Target, a DUF503 domain-containing protein from Sebaldella: MYVSVLKLKMKLPYSESLKDKRMVKNSVRDKIERNYKALVKEIDTQDNKKVLSLGVIYASSAQTNAEQQINKILEYLERNYDYEFYETEKYIEKF

Starting binder, a nanobody: QVQLQESGGGLVQPGGSLRLSCAASGTIDDFNAMGWYRQAPGKERELVASIISYDTTDYAESVEGRFTISRDNVKNTLYLQMNSLKPEDTAMYYCRDADKGSWGQGTQVTVSS

In silico complex, binder last:
């Protein structure tokens, strides 16, 4: 079994509250879970209203599928959210 | 980029009702997080109501039970039904697509005694 992880950060320059950030976070989670069957979790920046730091986790029996899916997820996010993405990291491990 | 146009504002007596509309030009993903904000003169803009996915909604405490957010994905239109209006609801009301960071130009709601 292969587990892939995508870590990224989004700058939210117009977010005025943690509630504003939560709206974007929930939107990302719902779209990724619906379209890709991946888990999405906020990491590291829970108290920062201007930064949304996310971890995306996907599991597959095939290494190629695990790699391809997190690449597709990143492309989807960049296409569907008009925010700056930075500190993007990808990990794949065999279990 | 999505362009948003609000309508339906106006002058209304206390206790009255208005329905705000936000028409989107261009293609909107049917899951985009959408919200209504308001700004009274000299105050900060505040989130009044939000909708995520098809039917996950949230409201500011000051409008809970009086306002209802909804959307029609076929028409690409967001609505705010405002009932039991109070003078404190007087503000410019803005529609937002939070996924795209887009704002409408606003529609004025005035509740006069």
């Amino acid at each position: 079994m292969y587990v892939s992880v995508l870590k990224l950060k989004m700058k939210l320059p117009y977010s005025e509250s943690l509630k504003d950030k939560r709206m974007v976070k929930n939107s990302v989670r719902d779209k990724i879970e619906r379209n890709y069957k991946a888990l999405v979790k906020e990491i590291d920046t829970q108290d920062n209203k201007k930064v949304l730091s996310l971890g995306v986790i996907y599991a597959s029996s095939a290494q190629t599928n695990a790699e391809q899916q997190i690449n597709k997820i990143l492309e989807y996010l960049e296409r569907n959210y008009d925010y700056e993405f930075y500190e993007t990291e990808k990990y794949i491990e065999k279990f | 980029q999505v362009q948003l146009q609000e309508s339906g504002g106006g002058l209304v007596q206390p206790g009255g009702s208005l329905r705000l509309s936000c028409a989107a030009s261009g293609t909107i993903d049917d899951f985009n997080a959408m919200g209504w904000y308001r700004q009274a003169p000299g105050k900060e803009r505040e989130l009044v109501a939000s909708i995520i996915s098809y039917d996950t909604t949230d409201y500011a405490e000051s409008v809970e039970g009086r306002f209802t957010i909804s959307r029609d994905n076929v028409k690409n239109t967001l609505y705010l039904q405002m009932n039991s209006l109070k003078p404190e609801d007087t503000a410019m009301y803005y529609c937002r697509d939070a996924d795209k960071g887009s704002w409408g130009q606003g529609t004025q709601v005035t509740v006069s005694s």

The site was largely helical, including the target's Asp20, Met23, Val24, Ser27, Asp30, Lys31, Arg34 and Asn80, with loop residues Tyr14, Tyr81, Asp82 and Tyr83. Numbering is sequential along each chain, not by antibody convention. All structures were modeled, and every binding outcome was a prediction from them, not a measurement. Each design was compared with the baseline, the best one so far.

## Design 1

The Phe31Asp variant was predicted to bind about as tightly as the starting baseline, which stayed. In CDR1, phenylalanine had packed against the target's Lys31 and Arg34. Aspartate formed salt bridges with both, perhaps trading packing for charge pairing of similar worth.

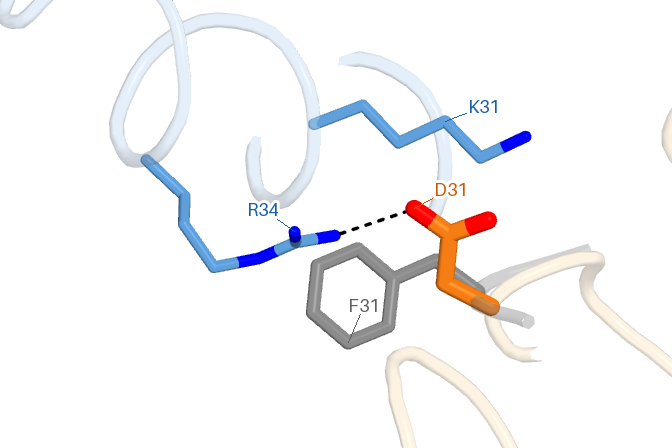
Phe31Asp beside the target's Lys31 and Arg34, with the old side chain gray, the new one orange and target residues blue. Throughout, dashed lines are the polar contacts of just the one model drawn; a bond that most other predictions lack is treated as absent in the text.

## Design 2

Predicted engagement of the target fell sharply with Asn32Val. This CDR1 asparagine had hydrogen-bonded to the target's Lys31, which valine's side chain cannot do. The variant could not be placed reliably, so that explanation remained an inference.

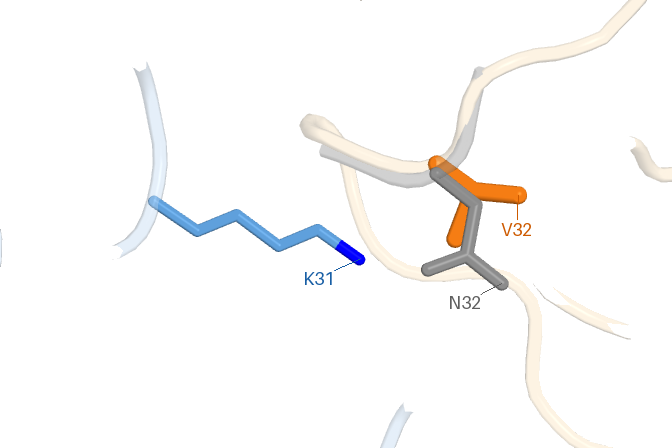
Asn32Val with the target's Lys31.

## Design 3

Tyr54Asp was likely a wash and was not kept. The CDR2 tyrosine had made no consistent contact. Aspartate sat near the target's like-charged Asp30, apparently at little cost.

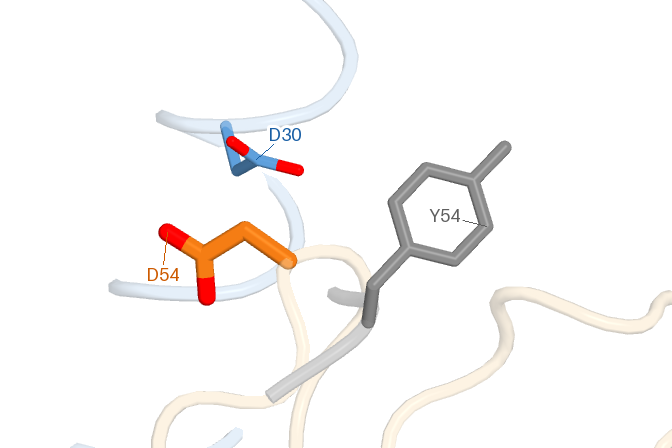
Tyr54Asp with the target's Asp30.

## Design 4

With Asp58Tyr installed, the binder was expected to be far inferior. The CDR2 aspartate had formed a salt bridge with the target's Lys19. Lost charge or added bulk may have mattered, but no dependable model of the complex emerged.

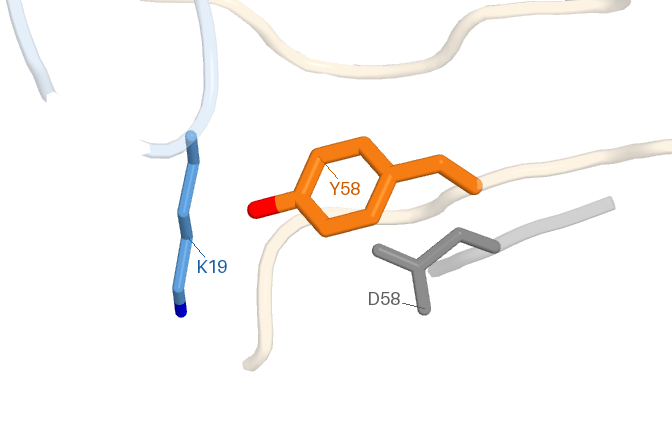
Asp58Tyr with the target's Lys19.

## Design 5

The Phe31Leu + Ile52Asn variant was predicted to bind less tightly. Leucine lost phenylalanine's contacts with the target's Lys31 and Arg34. In CDR2, isoleucine had rested on the target's Met23, whereas polar asparagine only grazed its Asp30. Losing that hydrophobic contact was a plausible cost, though neither mutation was tested alone.

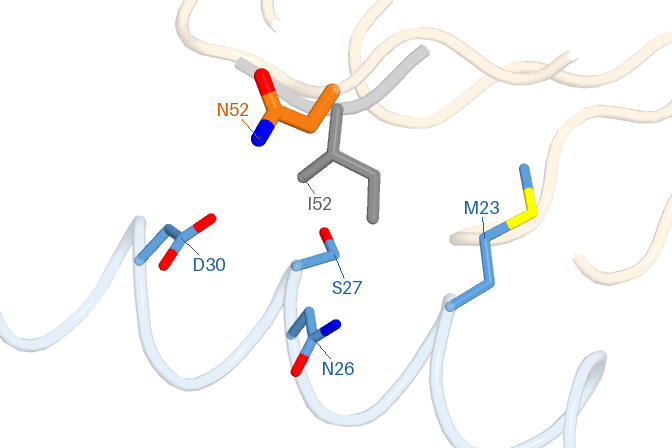
Ile52Asn with the target's Met23, Asn26, Ser27 and Asp30.

## Design 6

Modeled engagement dropped steeply with Ala33His + Lys100Leu. CDR1's alanine had packed on the target's Met23, and CDR3's lysine had hydrogen-bonded to the target backbone at Arg79 and Asn80. Histidine may have crowded the helix, and leucine's side chain cannot hydrogen-bond, but the binder's placement was too uncertain to tell.

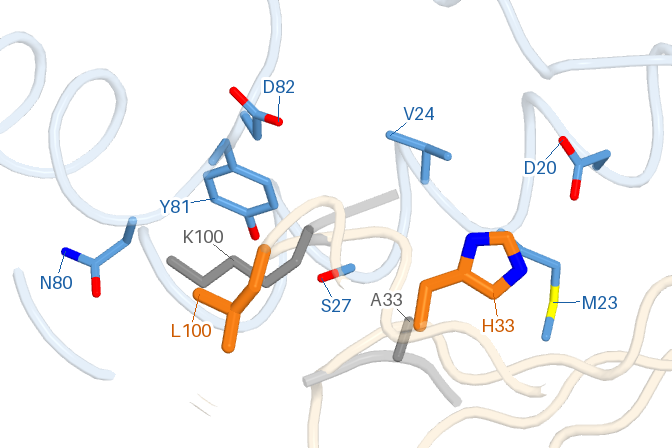
Ala33His + Lys100Leu with the target's Met23, Asn80 and nearby residues.

## Design 7

Thr56Arg + Asp99Gln was likely a setback. CDR2 position 56 made no lasting contact either way. In CDR3, glutamine kept aspartate's packing on the target's Tyr81 and backbone bond with its Asp82, but lost the hydrogen bond to its Ser27 and salt bridge with its Lys31. Contacts gained elsewhere apparently did not compensate.

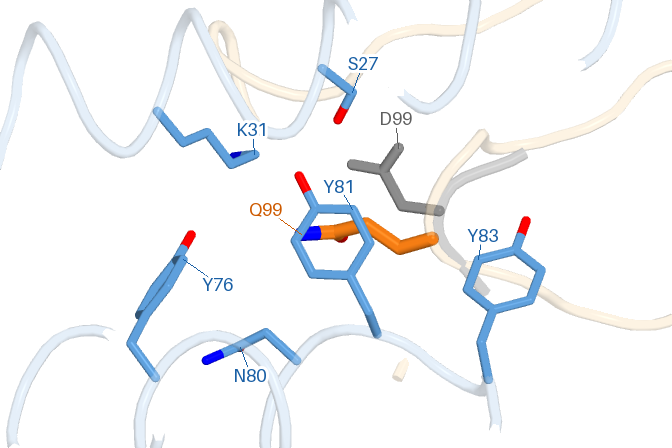
Asp99Gln with the target's Ser27, Lys31 and Tyr81.

## Design 8

With Lys100His installed, the binder was predicted to be inferior. Histidine kept the hydrogen bond to the target's Asn80 backbone and packed on its Asp82, but missed its Arg79. The binder's Asn32 and Asp99 also lost their bonds to the target's Lys31, suggesting effects beyond the mutated position.

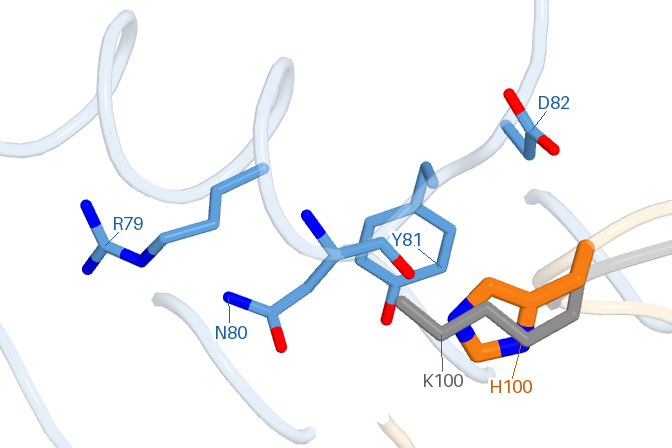
Lys100His with the target's Arg79, Asn80, Tyr81 and Asp82.

## Design 9

The Phe31Ile variant was predicted to bind more tightly and became the baseline. Isoleucine only brushed the target's Lys31, where phenylalanine had packed on both it and Arg34. The contacts did not explain the gain.

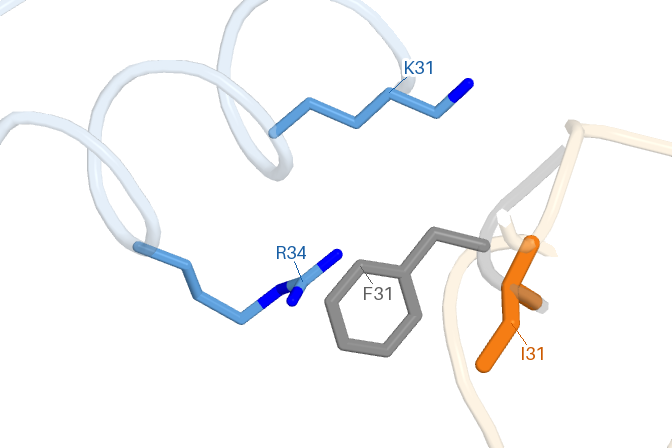
Phe31Ile with the target's Lys31 and Arg34.

## Design 10

Computed engagement waned with Asp30Ser + Asn32Gly. The binder's Asp30, in CDR1, had packed on the target's Lys31 and hydrogen-bonded to its Tyr76; serine did neither. Glycine gave up asparagine's hydrogen bond to that lysine. Both shorter residues probably loosened CDR1's hold.

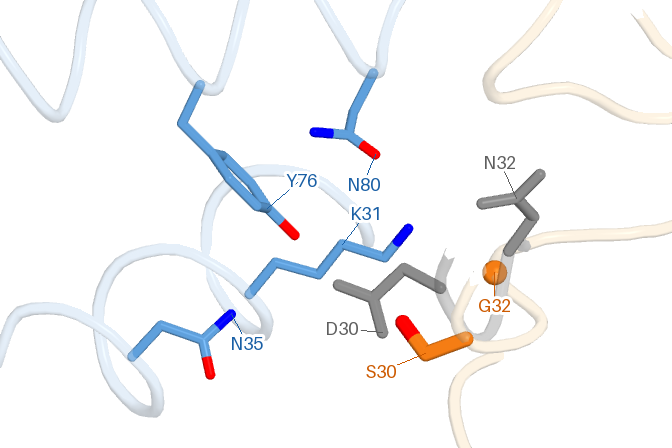
Asp30Ser + Asn32Gly with the target's Lys31, Asn35, Tyr76 and Asn80.

## Design 11

Ser53Asp + Asp99Asn was likely a major setback, and no credible complex was found. CDR2's serine had hydrogen-bonded to the target's Asp30, which an aspartate might repel. Neutral asparagine could not preserve the salt bridge with the target's Lys31. Either mutation could have been responsible.

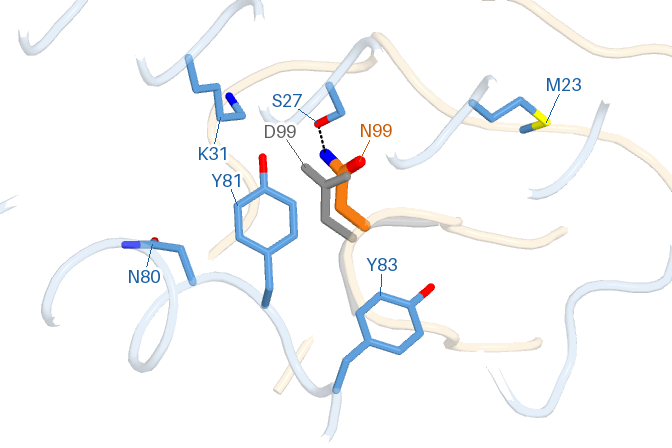
Asp99Asn with the target's Ser27, Lys31 and Tyr81.

## Design 12

With Ile31Asp + Ala98Phe + Gly101Val installed, the binder was predicted to be superior and became the baseline. Aspartate formed salt bridges with the target's Lys31 and Arg34. In CDR3, phenylalanine extended alanine's packing on the target's Met23 to Val24, keeping the backbone bond to Tyr83. Valine packed on the target's Tyr14, Asp82 and Tyr83, where glycine had scarcely reached Tyr83. Fuller hydrophobic packing plausibly helped, but no mutation could be credited alone.

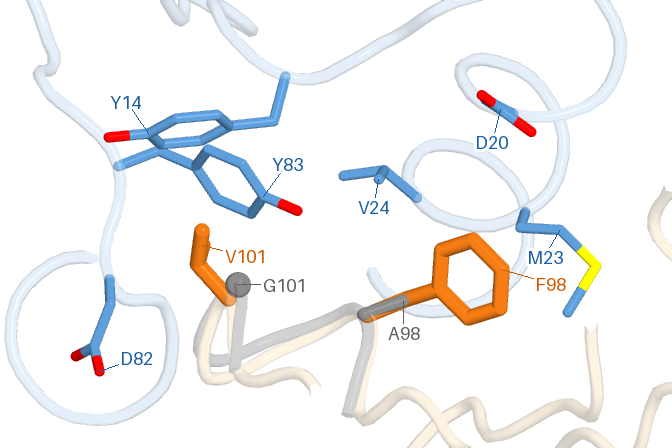
Ala98Phe + Gly101Val with the target's Tyr14, Met23, Val24, Asp82 and Tyr83.

## Design 13

The Ser53Asn + Tyr54Ala + Phe98Pro variant was predicted to bind far less tightly, with no trustworthy placement. In the baseline, serine bonded to the target's Asp30, tyrosine now engaged its Arg34, and phenylalanine covered its Met23 and Val24. Proline lacks a backbone NH and restricts loop shape, so it may also have disrupted the backbone bond to the target's Tyr83.

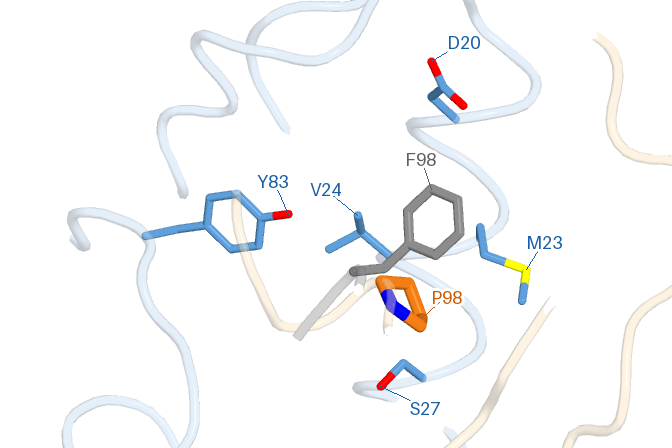
Phe98Pro with the target's Met23, Val24 and Tyr83.

## Design 14

Predicted engagement declined greatly with Asp29Ser + Asn32Ile + Ser50Arg. CDR1's aspartate had lightly touched the target's Lys31 and Asn80, and asparagine had bonded to that lysine. CDR2's serine had sat against the target's Met23, where arginine might not fit. With no reliable model, the cause stayed open.

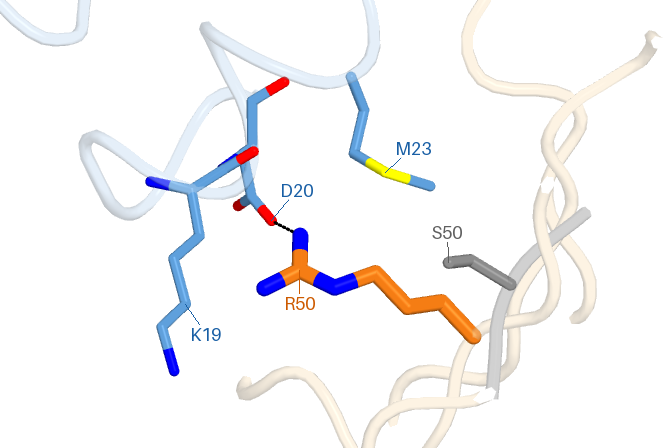
Ser50Arg with the target's Lys19, Asp20 and Met23.

## Design 15

Asn32Glu + Asp58Thr + Phe98Ile was likely a setback. Glutamate turned the hydrogen bond with the target's Lys31 into a salt bridge, while threonine lost a by now marginal contact with its Lys19. Isoleucine retained the target's Met23 but not Val24, so reduced packing may have outweighed the new charge pair.

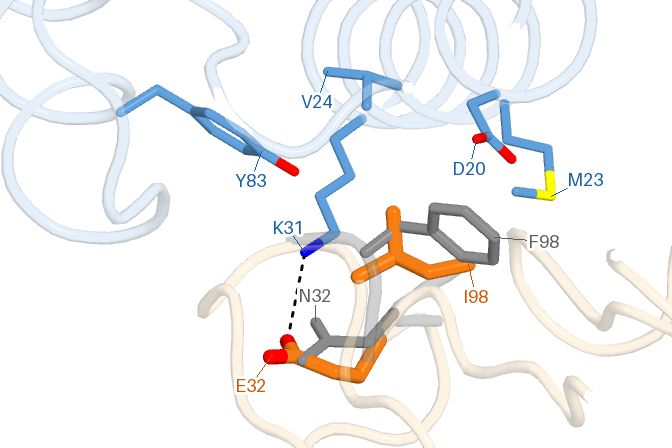
Phe98Ile + Asn32Glu with the target's Met23, Val24, Lys31 and Tyr83.

## Design 16

With Thr56Arg + Asp99Met installed, the binder was expected to be superior and became the baseline. Arginine again made no consistent contact. Methionine gave up aspartate's bonds to the target's Ser27 and Lys31, but packed on its Lys31, Asn80 and Tyr81 and kept the backbone bond with Asp82. Hydrophobic packing apparently replaced the charge pair as glutamine had not, although Design 7 had a different baseline.

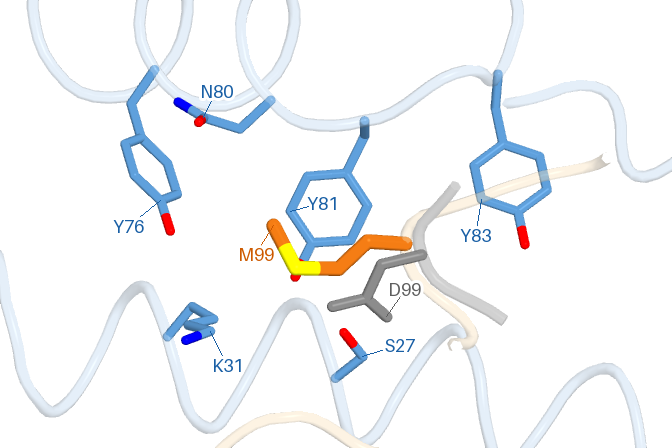
Asp99Met with the target's Ser27, Lys31, Asn80 and Tyr81.

## Design 17

The Asp29Lys + Ser50Ala + Ile51Tyr variant was predicted to bind less tightly. Lysine forfeited the salt bridge that aspartate now made with the target's Lys31. In CDR2, alanine weakened serine's contact with the target's Met23, and tyrosine lost isoleucine's faint one. The binder's Asp30 and Asp31 also lost their salt bridges with the target's Arg34, suggesting that positive charge suited this stretch of CDR1 poorly.

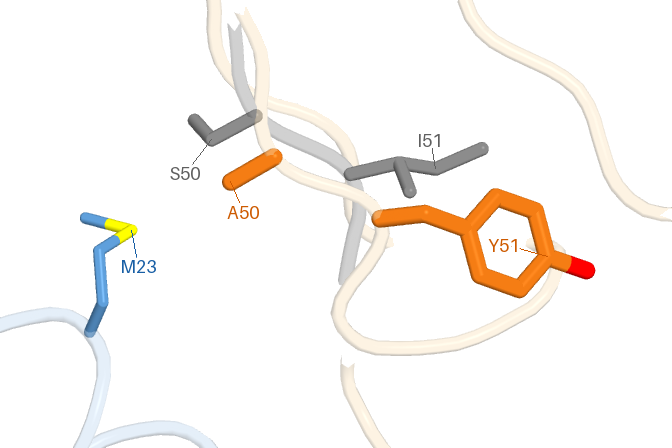
Ser50Ala + Ile51Tyr with the target's Met23.

## What the predictions favored

Design 16 was the best overall, carrying Phe31Asp + Thr56Arg + Ala98Phe + Asp99Met + Gly101Val relative to the start. It was predicted to bind far better than the starting binder, with a confidently modeled interface.

Final binder: QVQLQESGGGLVQPGGSLRLSCAASGTIDDDNAMGWYRQAPGKERELVASIISYDRTDYAESVEGRFTISRDNVKNTLYLQMNSLKPEDTAMYYCRDFMKVSWGQGTQVTVSS

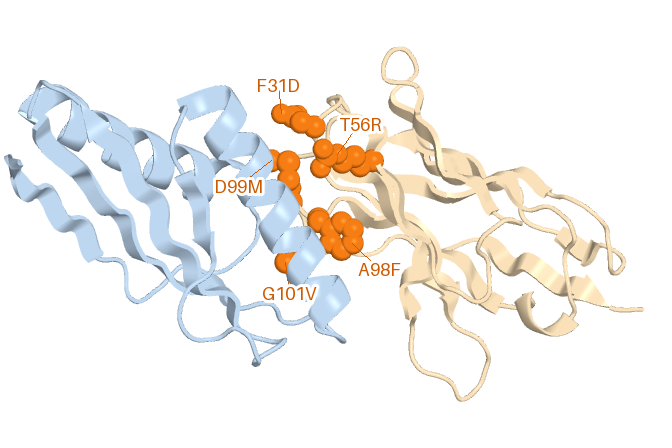
The final complex, with the target pale blue, the binder pale orange and side chains that differ from the start as orange spheres.

The predictions favored an acidic, polar CDR1 facing the target's Lys31 and Arg34: aspartates at binder positions 29 to 31 and asparagine at 32. Position 31 was permissive, since isoleucine also served, whereas every design replacing Asn32 fared worse.

In CDR3 they favored hydrophobic side chains: Phe98 on the target's Met23 and Val24, Met99 against its Lys31, Asn80 and Tyr81, and Val101 on its Tyr14 and Tyr83. Backbone hydrogen bonds tied this loop to the target's Asp82 and Tyr83, and the binder's Lys100 paired with that aspartate. In CDR2, Ser50 and Ile52 packed on the target's Met23, while Ser53 hydrogen-bonded to its Asp30.

The predictions argued against valine at binder position 32, tyrosine at 58 and histidine at 100. Less certainly, because the mutations came in combinations, they disfavored lysine at 29, bulk at 33 or 50, replacing Ser53, proline at 98 and amide side chains at 99.